The starting design was a 63-residue minibinder with three helices, all of which touched its target, the serine/threonine-protein kinase RsbW from Actinomycetospora.

Target sequence: MIRPQPPDDRGPGAPRDVEVRVLAVPEALVTVRTVAGDLALRAEFPLDAVDDLRLAVDEACTCLAELARPGTKLTCTFVVDDERLSMTASVSTTGPTGLPTDTFAWRVLTVLADDVRVLSEAPTAPGEAHRLALRMTVRRPDTTRPDGIAPSRRPAPDAAAVASMHDRPGTSGP

Starting design: PTEKEILIEDQVKEAGHIAKDNGISQSLVDEYMPEFDERIEGMEDLDLIEEAFDEMVVEALNA

Here is the predicted structure of the unmutated complex.
Amino acid sequence: MIRPQPPDDRGPGAPRDVEVRVLAVPEALVTVRTVAGDLALRAEFPLDAVDDLRLAVDEACTCLAELARPGTKLTCTFVVDDERLSMTASVSTTGPTGLPTDTFAWRVLTVLADDVRVLSEAPTAPGEAHRLALRMTVRRPDTTRPDGIAPSRRPAPDAAAVASMHDRPGTSGP
Amino acid sequence: PTEKEILIEDQVKEAGHIAKDNGISQSLVDEYMPEFDERIEGMEDLDLIEEAFDEMVVEALNA
């Protein structure tokens, strides 16, 4: 006897593609980060993975925007399927430019993304600008957690708290 | 990956979030990175590595 197939493990039908184009300036990158977060949330990424993705997108787009020709746009394409989210972001640059890989931003990107590729392309026709693009891919993590408890992010250490620990009397008791 | 590598990745991720949440410039963090990497390369105690990340973040917050 053949039973009706349950909702299959292939996930939804077509992949979800979104293109965002904004000025390559910091205040405009909020829109890119917001779209990335929405797409990851709809693809059922865990909340901490959604936050990590927003950080990775913000780091990548900020680096690109700093290298972009002034007054030009950043174009960001997201492709999301059941297994992963991919982002390709690109800007026009004034000359041949690579993304520095000896920076904290790069280190954060390589930790958060499963794959990061940078492509610097010379113009193919006279009068065209150089392009700098970054592609990153993030696989959807397992959403199952022990005891159903979401991991908590520890509070940021701050100078006031650390200084207080050194200067405060040891009155930790009630 | 080793336990040390997993911890370092988690701590880099956490430091990245803290820096963004507090508006710490990337160039400021980059000033600490080479000395920090050399310091933790020889560490095997995971708690000490975590403390080293916390110290780096606190220094960046105070600069």

Binder helix 1 lay across two helical stretches of the target, one largely acidic (D51, D52, L55, D58) and one largely hydrophobic (F104, R107, V108, V111, L112). Helix 2 sat against target T103 and F104, while helix 3 met the target loop carrying R154 and P157. All structures here were computed, and every effect on binding is a prediction drawn from them, not a measurement. Each round made one swap in the template, meaning the best design up to that point.

## Round 1: K13->R

Binder K13, in helix 1, formed a salt bridge with target D52 and rested against L112. With arginine there, computed binding went up, and the variant became the template. R13 kept both contacts, while the binder shifted and lost some contact with target R153 and P157. The broader guanidinium group may suit the aspartate better, though the contacts alone did not explain the gain.

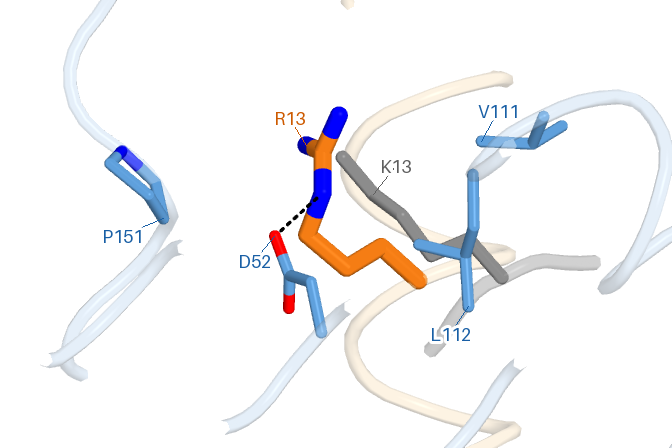
K13->R, with the old side chain in gray, the new one in orange, and target D52, V111, L112 and P151 in blue. Here and below, any dashes link polar atoms that lie close in one sampled model; some don't hold up in repeat predictions, and the text doesn't count them.

## Round 2: H17->D

One turn along, binder H17 lay against target D51 and L55 and hydrogen-bonded to D52. Aspartate was predicted to impair binding severely. The variant could not be placed on the target with confidence, plausibly because the swap set a negative charge beside two others.

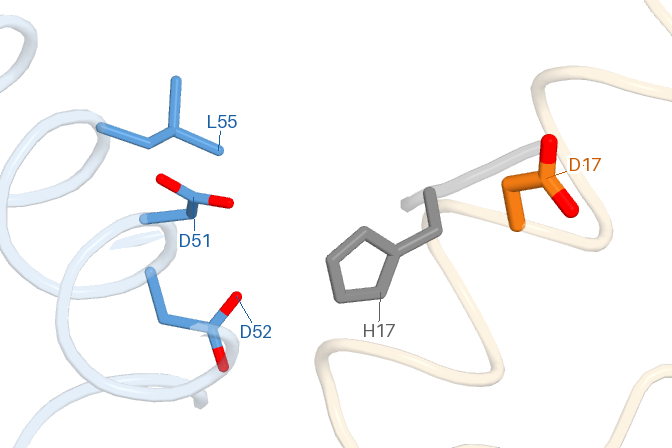
H17->D beside target D51, D52 and L55.

## Round 3: E50->Q

In helix 3, binder E50 made a salt bridge with target R154. The modelled interaction got much stronger with glutamine, and the swap was carried forward. Q50 only grazed R154, but the binder moved: its E14 now paired with target R154, its D21 paired with R153, and its V12 reached F104. Removing the charge may have freed the target loop to settle against helix 1.

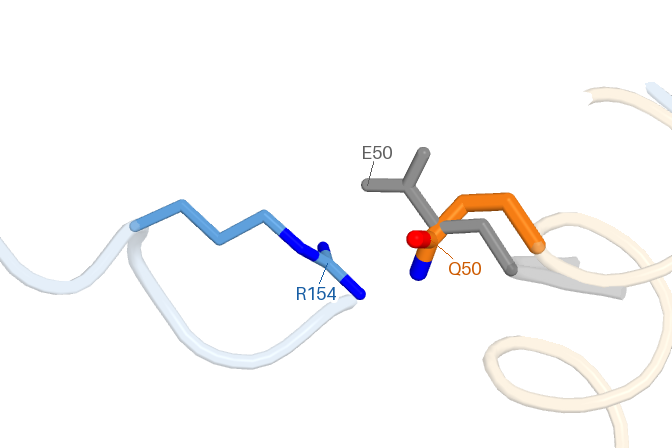
E50->Q near target R154, with the old binder laid onto the new pose.

## Round 4: E9->M

Binder E9, in helix 1, leaned on target V111. Methionine left computed binding about where it was, so the template kept E9. M9 touched the same valine, suggesting that this contact needed neither a charge nor a greasier side chain.

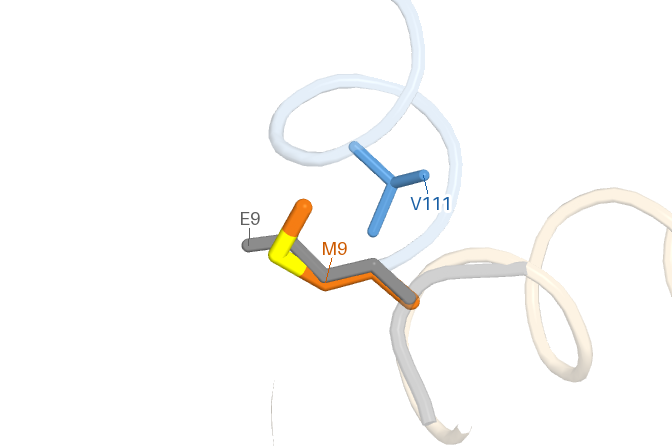
E9->M next to target V111.

## Round 5: L61->D

Near the end of helix 3, binder L61 made only glancing contact with target P157. Computed binding went down sharply with aspartate. D61 found no stable partner, and binder E14, H17 and I18 lost their packing against target R154, R153 and A156. Binder R13 also ended up near the like-charged target R153. The leucine may have supported the packing that held the loop in place.

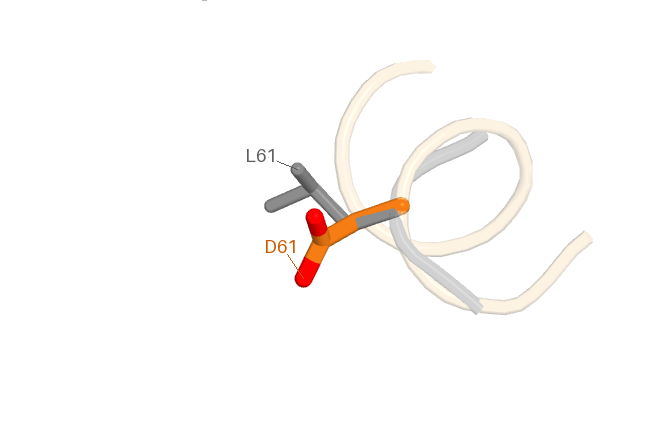
L61->D, with the old binder laid onto the new pose and no target residue near enough to draw.

## Round 6: V12->Y

Binder V12, in helix 1, nestled among target F104, R107, V108 and V111. Tyrosine was expected to hurt binding. Y12 still touched F104 and R107 and added a hydrogen bond to the latter, but it left both target valines, and binder E14 lost its salt bridge to target R154. The ring was probably too large for the space.

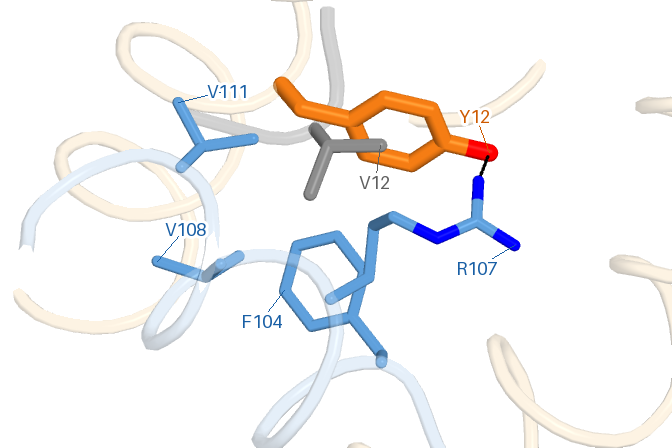
V12->Y among target F104, R107, V108 and V111.

## Round 7: I8->T

Binder I8, also in helix 1, just brushed target R107. With threonine the modelled interaction got far weaker, and no reliable pose emerged. So slight a contact could hardly explain this; a smaller, polar side chain may instead have loosened the binder's own fold.

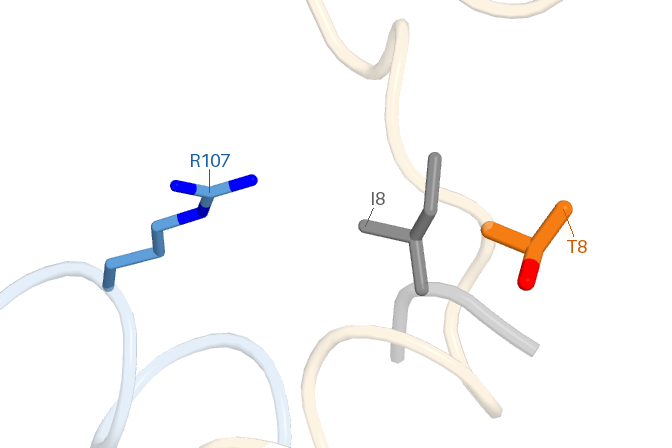
I8->T near target R107, with the variant laid onto the earlier design's pose.

## Round 8: R13->Y

The template's R13 lay against target D52 and L112. Swapping it for tyrosine was predicted to impair binding greatly, and the binder's placement became uncertain. A rigid, neutral ring presumably could not stand in for a flexible, positive side chain beside the acidic patch.

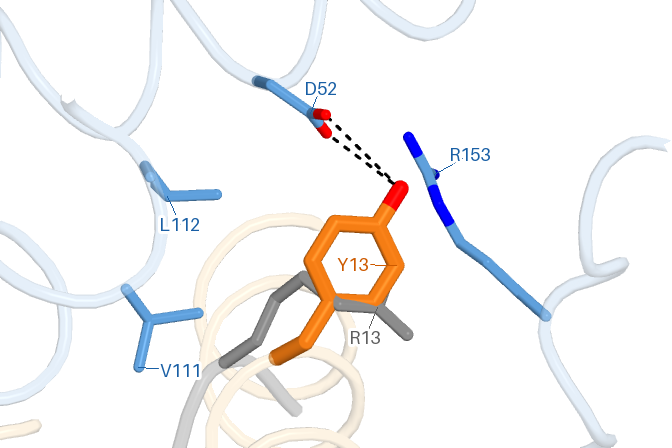
R13->Y with target D52, V111, L112 and R153.

## Round 9: D30->N

In helix 2, binder D30 touched target T103 and hydrogen-bonded to the backbone of F104. Computed binding went down with asparagine. N30 kept both contacts, so the difference may lie in their quality. Target F104 sat where a loop gave way to a helix, and backbone NH groups at such sites often favor a carboxylate over a neutral amide.

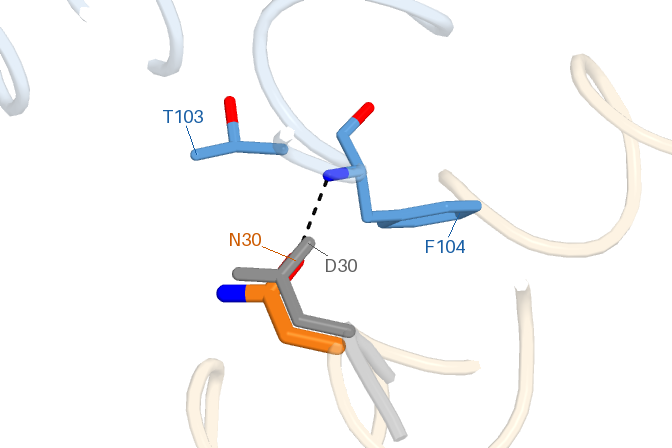
D30->N against target T103 and F104.

## Round 10: R13->S

This swap put serine at binder position 13, where arginine spanned target D52 and L112. The modelled interaction became much weaker. S13 hydrogen-bonded to D52 but no longer reached L112, and the pose changed, parting binder V12 from target F104 and binder E14 from target R154. Taken with lysine and tyrosine, this suggested a need for both length and positive charge.

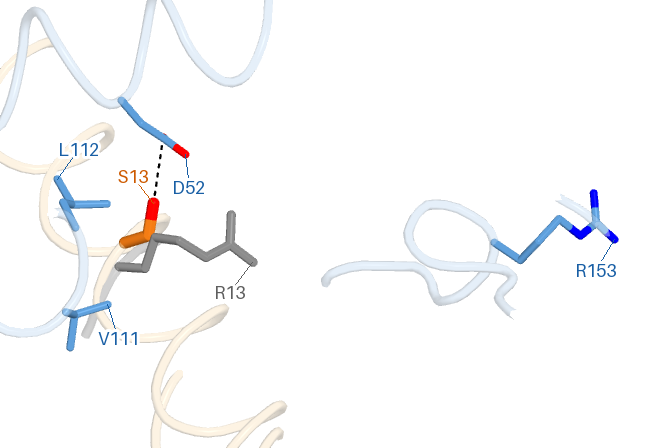
R13->S with target D52, V111, L112 and R153.

## Round 11: I18->V

Binder I18, in helix 1, rested on A156 in the target loop. Valine, one carbon smaller, was expected to hurt binding badly. V18 held no consistent contact, and as the binder shifted, its E14 and H17 lost contacts with target R154 and R153, while its K20 approached the positive target R54. The extra reach of isoleucine seemed to anchor the loop.

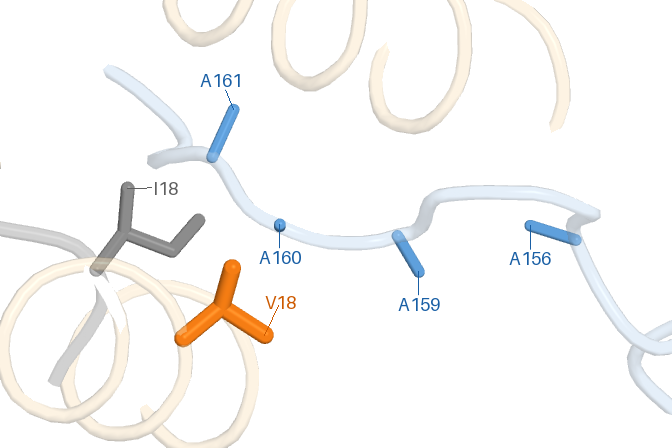
I18->V near target A156, A159, A160 and A161.

## Round 12: A15->L

The methyl group of binder A15, in helix 1, touched target F104. Leucine was predicted to improve binding and joined the template. L15 met the same ring, and a salt bridge appeared elsewhere between binder E51 and target R168. The larger hydrophobic side chain likely covered the phenylalanine more fully.

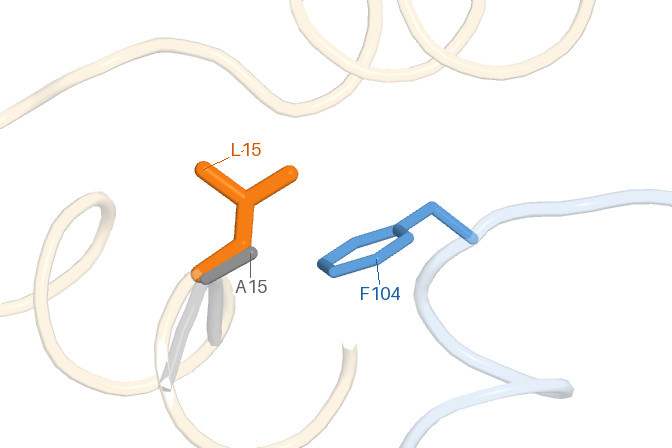
A15->L beside target F104.

## Round 13: D30->I

Binder D30 still lay against target T103 and bonded to the F104 backbone. When isoleucine replaced it, computed binding fell steeply. I30 made no lasting contact with the target. Its side chain cannot accept a hydrogen bond, which probably explains why it cost more than asparagine had.

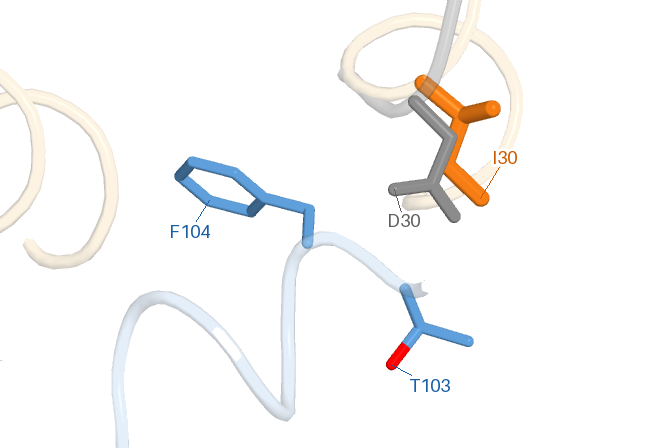
D30->I with target T103 and F104.

## Round 14: K20->R

Binder K20, in helix 1, ran alongside target L55 and D58. Arginine made little difference to predicted binding and was not kept. R20 retained those contacts and added a salt bridge to target D58 and a hydrogen bond to the backbone of target R54. It also came close to target R33, and that repulsion may have cancelled the gains.

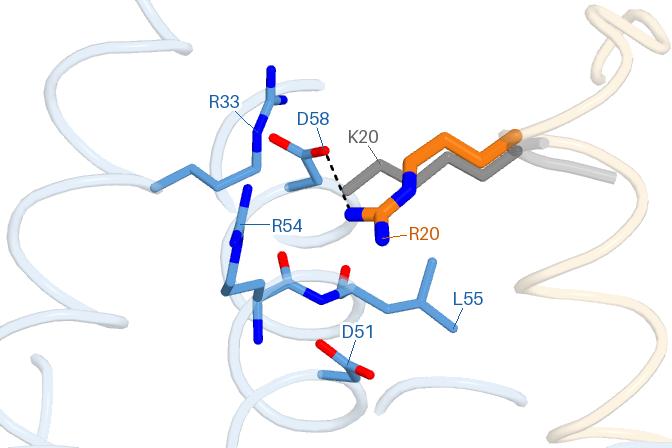
K20->R among target R33, D51, R54, L55 and D58.

## Round 15: E14->L

In helix 1 of the template, E14 lay against target R154 and formed a salt bridge with it. The modelled interaction got weaker with leucine. L14 still touched R154 but offered it no charge. Elsewhere, binder K20 gained contact with target R33, and binder V58 came away from target P157 and D158. The missing ion pair was the likeliest cause.

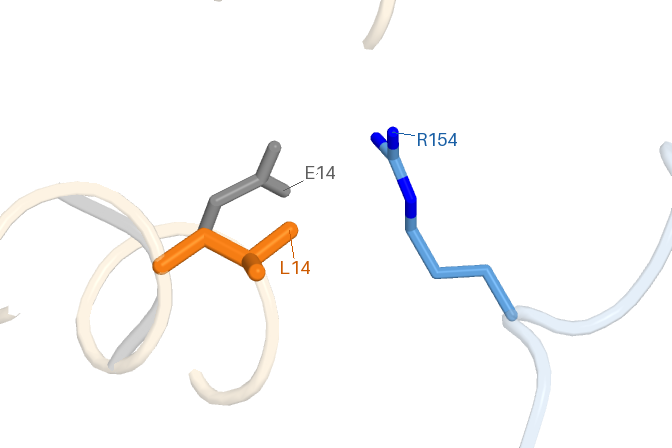
E14->L near target R154, with the old binder laid onto the new pose.

## Round 16: V12->T

Threonine replaced binder V12 in its niche among target F104, R107, V108 and V111. Computed binding was essentially unchanged, and valine stayed in the template. T12 kept all four contacts and added a hydrogen bond to R107. Since tyrosine had made such a bond too, compact shape appeared to matter more here than polarity.

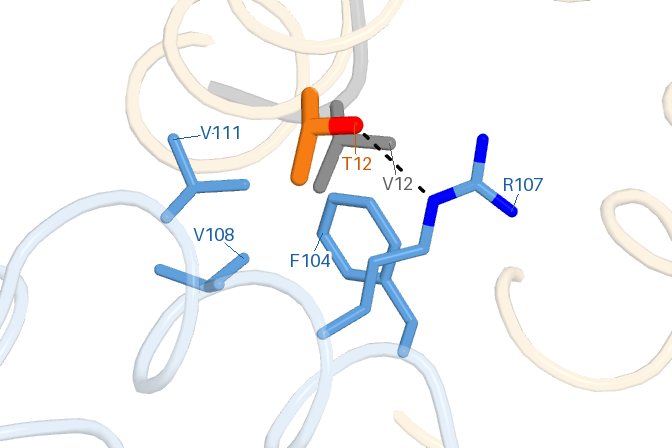
V12->T among target F104, R107, V108 and V111.

## The resulting design

The best design overall carried K13->R + E50->Q + A15->L. It was predicted to bind much more strongly than the starting design, and its interface was modelled with confidence.

Final sequence: PTEKEILIEDQVRELGHIAKDNGISQSLVDEYMPEFDERIEGMEDLDLIQEAFDEMVVEALNA

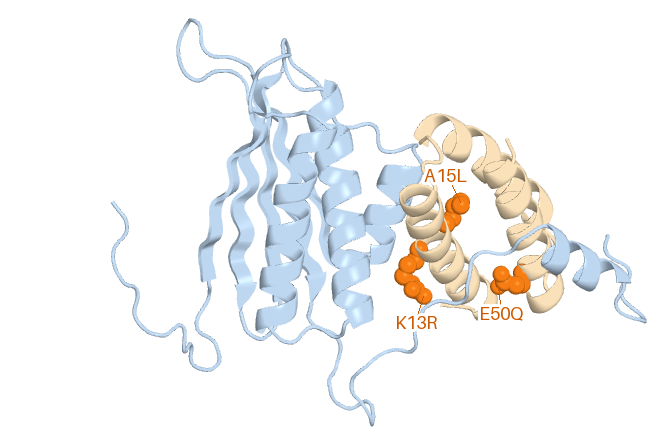
The whole final complex, with the target in pale blue, the binder in pale orange, and side chains that differ from the start as orange spheres.

## What this target wants from a binder

The predictions favored a helix 1 matched to three neighboring surfaces. At the acidic patch around target D52, that meant a long, positive side chain at binder position 13, preferably arginine, and histidine over aspartate at 17. Around target F104, V108 and V111, it meant compact valine or threonine at binder position 12 and leucine over alanine at 15. For the target loop, it meant binder E14 pairing with R154 and binder I18 reaching A156.

On the other helices, the models preferred aspartate at binder position 30, bonded to the target F104 backbone, and neutral glutamine at 50, even at the cost of a salt bridge. Binder I8 and L61 were best left hydrophobic despite scarcely meeting the target, while positions 9 and 20 each tolerated the one alternative tried.

The changes to avoid in the binder, by these predictions, were a negative charge facing the acidic patch, a bulky ring at 12 or 13, a shorter side chain at 13 or 18, and loss of the carboxylate at 14 or 30.